Editing a minibinder against 3-hydroxybutyryl-CoA dehydrogenase

The target is 3-hydroxybutyryl-CoA dehydrogenase from Flavonifractor plautii.

Target sequence: MSNHKERIIGTHYWNPAYLIPLVEVIKTEYVSEETVSRTFEILRAGGKRPVLVQKDVPGFLANRLQHALFREAISIVEKGIATPQDVDEAIKYGFGMRVGISAPFEVMDMGGLDLTNNIHSYLFPYLEDTHQAQKLLTDHIAKGELGFKTSGHGFVERTQAEMDACNKNLVAQLIKVARALERL

Starting binder: MKEALRKALNSLPQKKTTLLSDDGEEIDVLAIVKYTDDEYVIFYDDGDSDDDTFSVFFEVVTKEELDRRRR

Computed backbone of the complex, before any changes:
Amino acid sequence: MSNHKERIIGTHYWNPAYLIPLVEVIKTEYVSEETVSRTFEILRAGGKRPVLVQKDVPGFLANRLQHALFREAISIVEKGIATPQDVDEAIKYGFGMRVGISAPFEVMDMGGLDLTNNIHSYLFPYLEDTHQAQKLLTDHIAKGELGFKTSGHGFVERTQAEMDACNKNLVAQLIKVARALERL
Amino acid sequence: MKEALRKALNSLPQKKTTLLSDDGEEIDVLAIVKYTDDEYVIFYDDGDSDDDTFSVFFEVVTKEELDRRRR
Repeated sequence: MSNHKERIIGTHYWNPAYLIPLVEVIKTEYVSEETVSRTFEILRAGGKRPVLVQKDVPGFLANRLQHALFREAISIVEKGIATPQDVDEAIKYGFGMRVGISAPFEVMDMGGLDLTNNIHSYLFPYLEDTHQAQKLLTDHIAKGELGFKTSGHGFVERTQAEMDACNKNLVAQLIKVARALERL
Repeated sequence: MKEALRKALNSLPQKKTTLLSDDGEEIDVLAIVKYTDDEYVIFYDDGDSDDDTFSVFFEVVTKEELDRRRR
């Protein structure tokens, strides 16, 4: 078992995994560089797109990014800046269309790091930085409003037909995007 | 080869079996997938799976190593 420590590596996948090629490969202090290199080779041969998570930390890589976004989304609604529906629309028809094509570091390099610094210096004091679950979320939970699994009672009220449409649309559009970007 | 590996990487493996550790203990595994003529990938349960993501431990072994671990 001691020799197996350096050859056993964590891999973290995103559903639907047949459409989302990302695999987070988790480097612990025990895993050898040879194991990392071999794991990348095999994952790529299997049609996946591995990324290396240098440390075994909560949320690894992609979930930390996703929930930083979700935290700000909830804060926007709590502060009365926009409705949940308009937040979703702004993402779907705005930067969400391009973030899978030009990712944050590319965008920052394209626009200039001085521009990025100016924006961050102005904007960050207004962004949400709580380390607690937010009241809008916990109030819904306290009422038993858990979203799709409670008959569409959540941040946004939805009928069964609307929920079915959401699920169907996600798969249908993700297939098209994956094909268009040659990620299948 | 690629096809079998792709299938195992595209959903949380559901088939469970047992291998022996070097110490002779039984270890549950989720899947064993042939990669090349001499190499297999063993997937172990991580316990950190939900509807949105799943995790498995990943080990590459030779056929000879695998045969020693089977009963």

All structures and outcomes here are computational predictions of the interface, not measurements.

1. K34→Q + F58→V. The binder's K34, in strand 2, has no lasting target contact, while F58, in strand 4, pairs with the backbone of target I9 and lies against I9, T11, T39 and I42. The modelled interaction gets stronger, and this variant becomes the template. V58 keeps the pairing, but its side chain meets only T11; Q34 stays clear. Valine's preference for strands may help, though the edits are not tested separately.

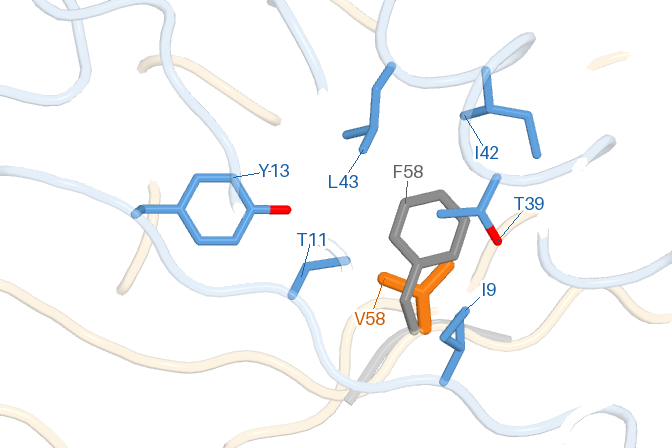
F58→V beside target I9, T11, Y13, T39, I42 and L43, with the old side chain gray, the new one orange and target residues blue. These views use one predicted model apiece and draw its polar contacts as dashes; the text counts only contacts that most of the models share.

2. L5→I + F54→Q. L5, in helix 1, touches target I42, A45 and G46. F54, in strand 4, pairs with target Y13 and covers Y13, N15 and A17. The modelled interaction gets much weaker. I5 loses A45, and Q54 retains only the backbone bond. Stripping the ring from that patch is a likely cost, though I5 may contribute.

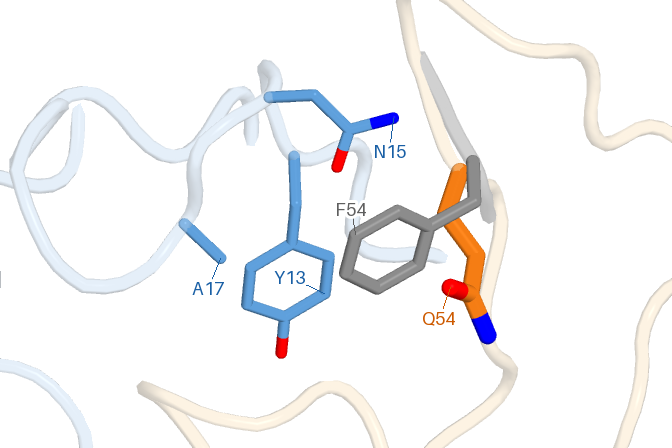
F54→Q with target Y13, N15 and A17.

3. L5→W + E65→H. L5 rests on the target helix carrying I42, and E65, in helix 2, forms a salt bridge with target R7. The modelled interaction weakens. W5 keeps I42 and A45 but loses G46, and H65 only grazes R7. The indole may be too bulky, or the missing charge pair may be responsible.

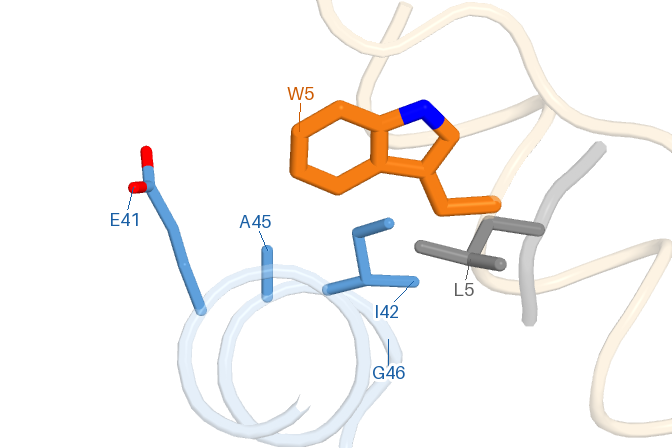
L5→W with target E41, I42, A45 and G46.

4. E39→A + E65→Y. E39, in strand 3, and E65 form salt bridges with target R38 and R7, respectively. The result is a weaker modelled interaction. A39 hardly reaches R38, and Y65 just brushes target H4 and R7. Neutral side chains apparently make poor substitutes for acids facing these arginines.

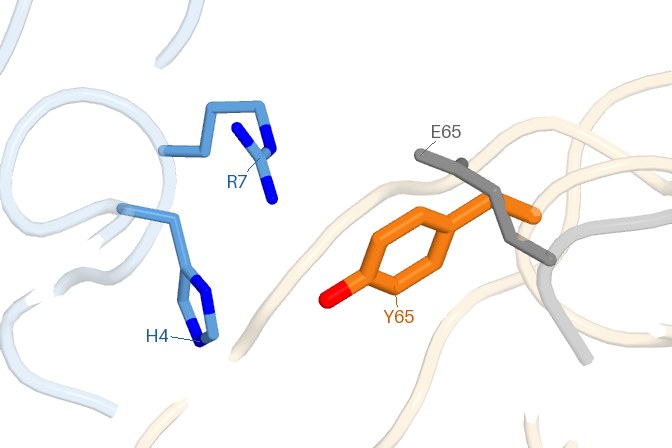
E65→Y with target H4 and R7.

5. E59→F + E65→I. Both glutamates pair with target R7; E59, in strand 4, also hydrogen-bonds to target S2 and touches I8. Again the modelled interaction is weaker. F59 lies against H4, R7 and I8, while I65 scarcely meets R7. The added nonpolar contact probably cannot repay the lost salt bridges.

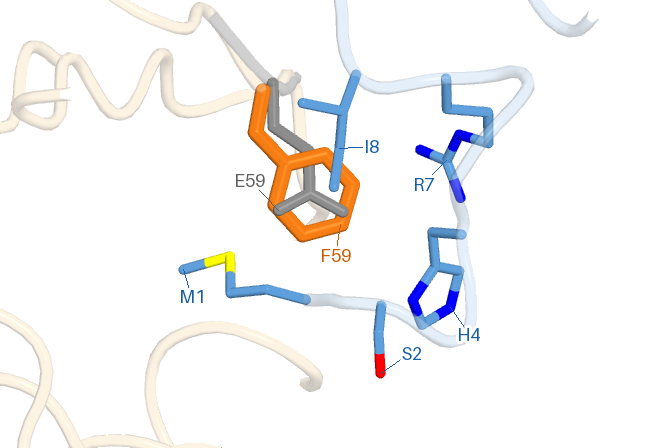
E59→F with target M1, S2, H4, R7 and I8.

6. L12→Q + E65→G. The loop residue L12 leans on target Y13, and E65 pairs with R7. The modelled interaction loses strength. Q12 leaves Y13 and skims target N15, and G65 has no stable contact. Binder D22 picks up R7, apparently without making up for the losses. Glycine may also loosen helix 2.

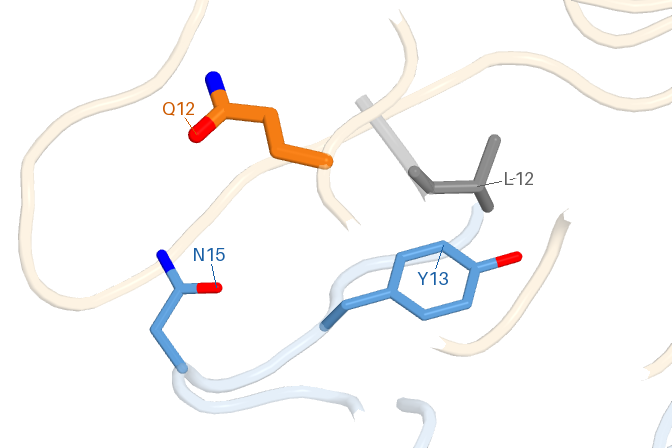
L12→Q with target Y13 and N15.

7. D22→P + Y35→L. Both sit in loops: D22 lies along target M1, S2 and N3, hydrogen-bonding to their backbone, and Y35 touches target I42. The modelled interaction strengthens, and both edits enter the template. P22 rests on target H4, L35 keeps I42, and binder E59 and V60 gain hydrogen bonds to H4 and R7, respectively. Proline may steady its loop, while leucine suits a nonpolar partner.

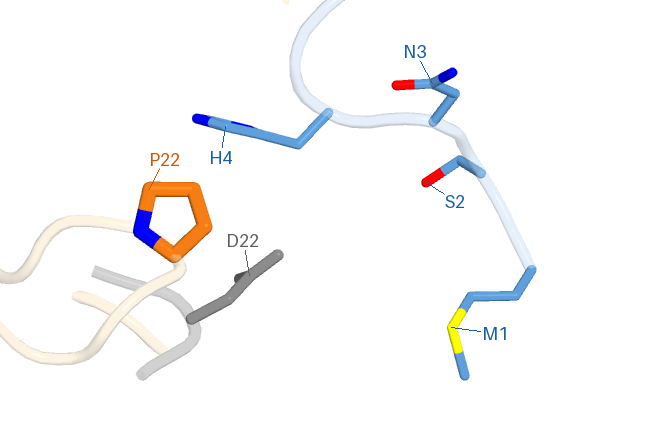
D22→P with target M1, S2, N3 and H4.

8. S49→T + D52→E. In the loop before strand 4, S49 makes no regular target contact, while D52 touches target W14 and shares a backbone bond with N15. The modelled interaction is essentially unchanged, so the template stays. T49 remains uninvolved. The longer E52 adds a hydrogen bond to target Q66, with no evident benefit in this pairing.

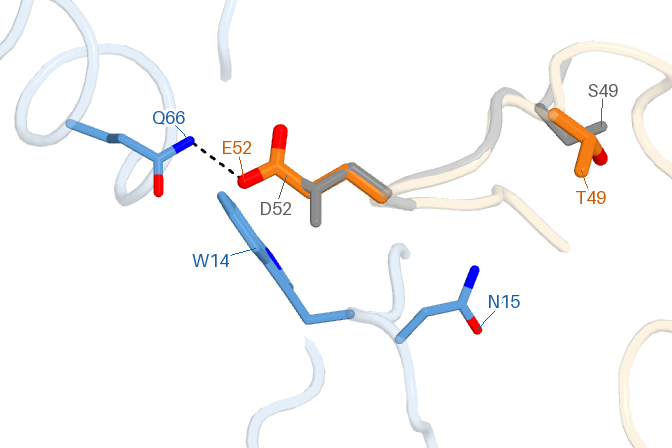
D52→E + S49→T with target W14, N15 and Q66.

9. I27→V + S49→T. Neither I27, in strand 2, nor S49 engages the target consistently. The modelled interaction holds level, and neither edit is kept. The replacements also stay off the interface, which probably explains why these conservative changes matter so little.

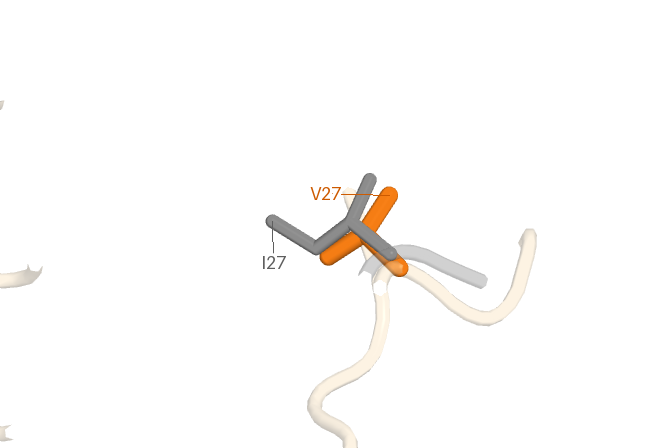
I27→V, with no target residue near enough to draw.

10. L35→Y + D52→E. L35 contacts target I42, and D52 sits at W14 and N15. This time the modelled interaction gets weaker. E52 reaches Q66 again, and Y35 keeps I42 and hydrogen-bonds to target E41, but binder V60 loses its bond to R7. Since E52 seemed harmless in variant 8, tyrosine is the likelier liability despite its extra contact.

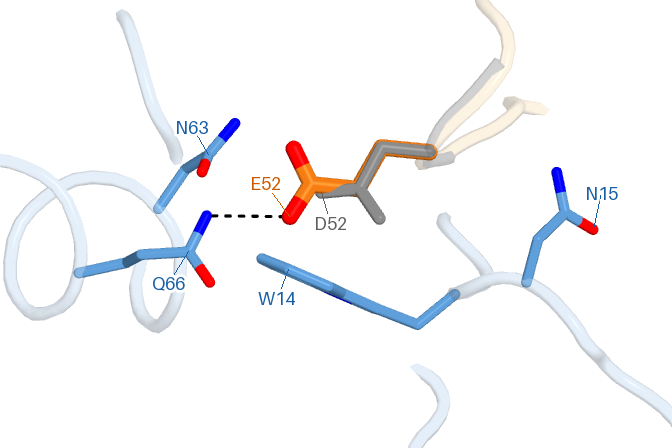
D52→E with target W14, N15, N63 and Q66.

11. L5→V + V56→F. L5 touches target I42 and A45. V56, midway along strand 4, bonds to target T11 through its backbone and nestles against Y13. The modelled interaction is far weaker, and the binder can no longer be placed reliably, so its contacts are unknown. Phenylalanine might crowd the strand pairing, or valine might undercut helix 1.

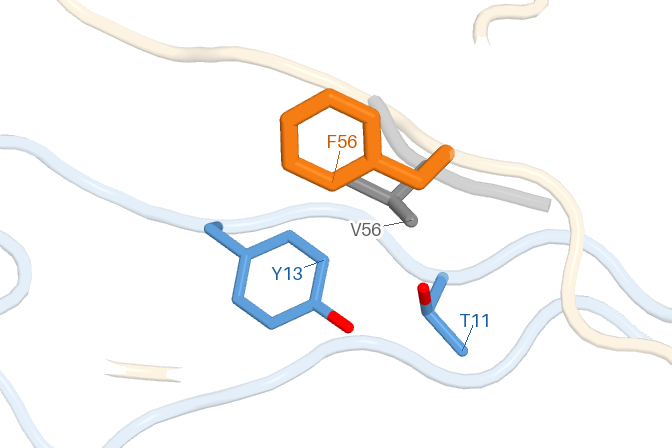
V56→F with target T11 and Y13.

12. T53→S + S55→P. In strand 4, T53 hydrogen-bonds to target H12 and lies against H12 and W14, while S55 lightly touches target T11, H12 and F60. The modelled interaction weakens. S53 preserves threonine's contacts and P55 settles against H12, so the contacts offer no explanation. Proline, lacking a backbone NH, may strain the strand.

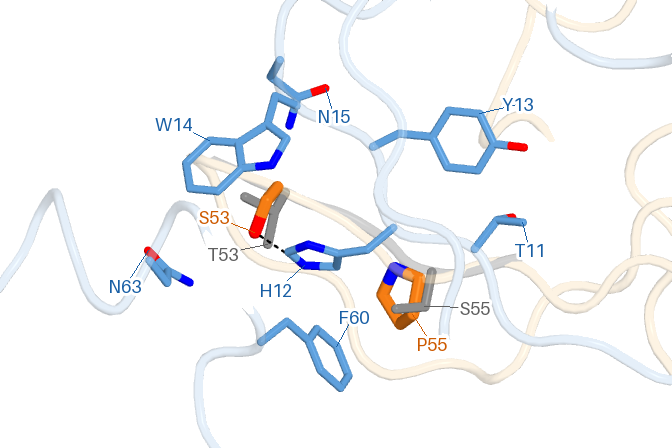
T53→S + S55→P with target T11, H12, Y13, W14, N15, F60 and N63.

13. Y44→Q + D52→E. Y44, in strand 3, rests on target I8, and D52 meets W14 and N15. A stronger modelled interaction results, making this the new template. Q44 only grazes I8, and E52 adds its bond to Q66. That bond brought no net gain earlier, so Q44 or the combination may matter; the contacts do not show why.

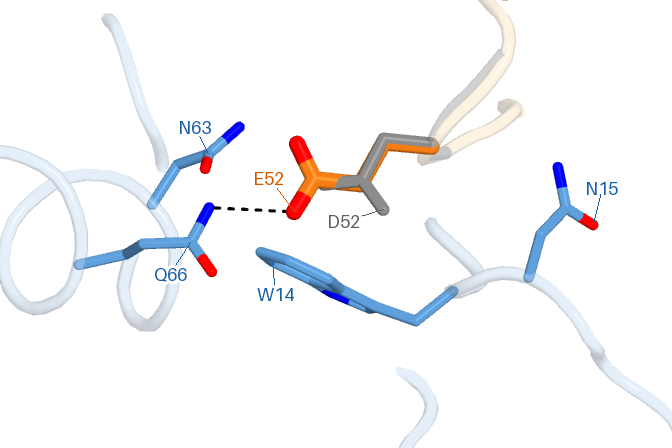
D52→E with target W14, N15, N63 and Q66.

14. Q44→W + S49→T. Q44 has only glancing contact with target I8, and S49 has no steady partner. The modelled interaction stays about the same, and the template is retained. W44 restores packing with I8, T49 stays clear, and binder E59 loses its bond to H4. Position 44 evidently tolerates a large ring, so shedding bulk is unlikely to explain the previous gain by itself.

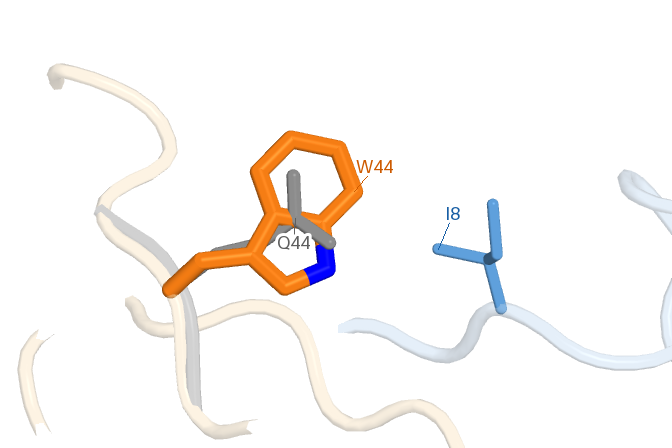
Q44→W with target I8.

15. V41→L + E59→Y. V41, in strand 3, touches target I42, and E59 hydrogen-bonds to H4. The modelled interaction becomes weaker. L41 still meets I42, but Y59 trades the bond for contact with target I8, and binder P22, L35 and F57 lose contacts with H4, I42 and G10, respectively. The larger side chains may be displacing their neighbours.

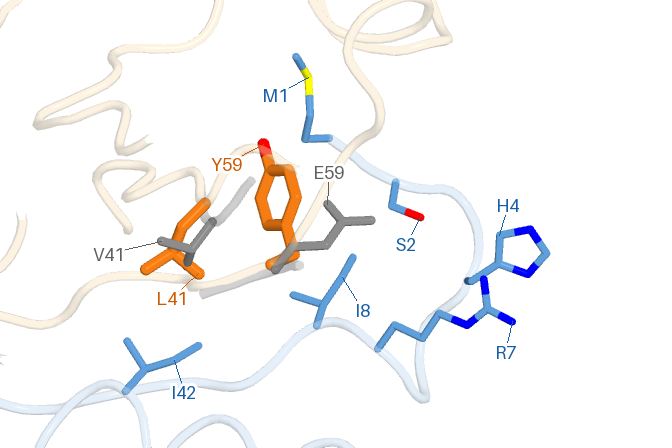
E59→Y + V41→L with target M1, S2, H4, R7, I8 and I42.

16. F54→L + V56→N. F54 covers target Y13, N15 and A17, and V56 pairs with T11 while touching Y13. The modelled interaction weakens sharply. L54 keeps the same partners, whereas N56 gains a hydrogen bond to T11 but leaves Y13. Binder E52 also loses W14 and Q66. A polar amide probably suits this nonpolar spot badly, though losing the ring at 54 may count too.

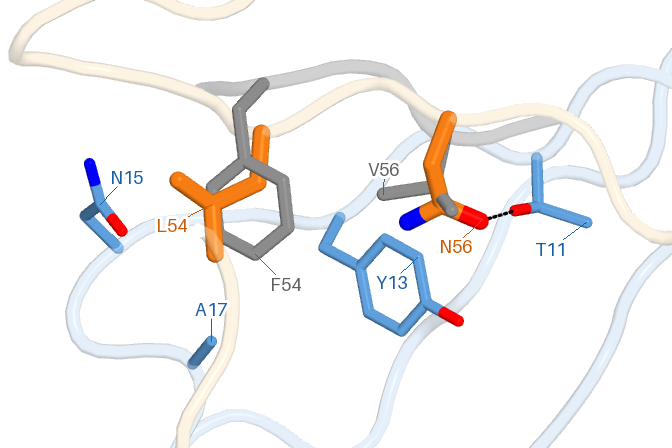
F54→L + V56→N with target T11, Y13, N15 and A17.

17. L9→M + E52→L. L9, in helix 1, sits among target Y13, L43, G46 and K48, and E52 engages W14, N15 and Q66. The modelled interaction gets weaker. M9 exchanges Y13 for I42, and L52 keeps only the backbone bond to N15. Either the reduced cover on Y13 or the lost W14 and Q66 contacts could account for it.

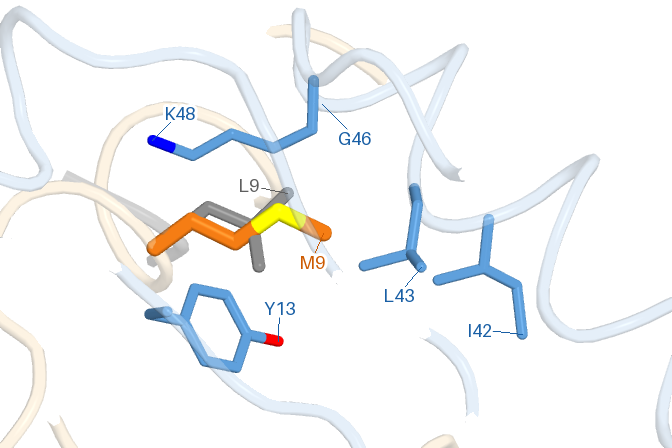
L9→M with target Y13, I42, L43, G46 and K48.

The best design is variant 13, carrying K34→Q + F58→V + D22→P + Y35→L + Y44→Q + D52→E. Its interface is confidently predicted, and its modelled interaction is much stronger than the starting binder's.

Final binder: MKEALRKALNSLPQKKTTLLSPDGEEIDVLAIVQLTDDEYVIFQDDGDSDDETFSVFVEVVTKEELDRRRR

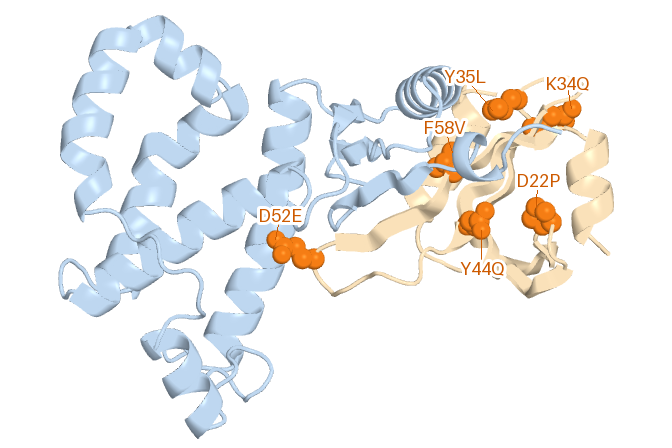
The final complex, with the target pale blue, the binder pale orange and side chains that differ from the start as orange spheres.

The predictions favor a binder that extends the target's sheet, with binder positions 52, 54, 56 and 58 pairing through their backbones with target N15, Y13, T11 and I9. They favor an aromatic ring at 54 and compact valines at 56 and 58. Binder L9 and L12 add nonpolar cover around target Y13, while L5, L35 and V41 gather around target I42.

At the edges, the models prefer binder glutamates: E39 facing target R38, E65 facing R7, E59 near H4 and E52 reaching Q66. Proline suits the binder's loop at 22, and positions 27, 44 and 49 appear tolerant.

Because edits came in pairs, individual assignments remain inferences. The predictions argue against polar replacements at 54 or 56, a bulky ring at 56, proline within the pairing strand, tyrosine at 35, and replacing L5 or the edge glutamates. An extra hydrogen bond alone does not reliably strengthen the modelled interaction.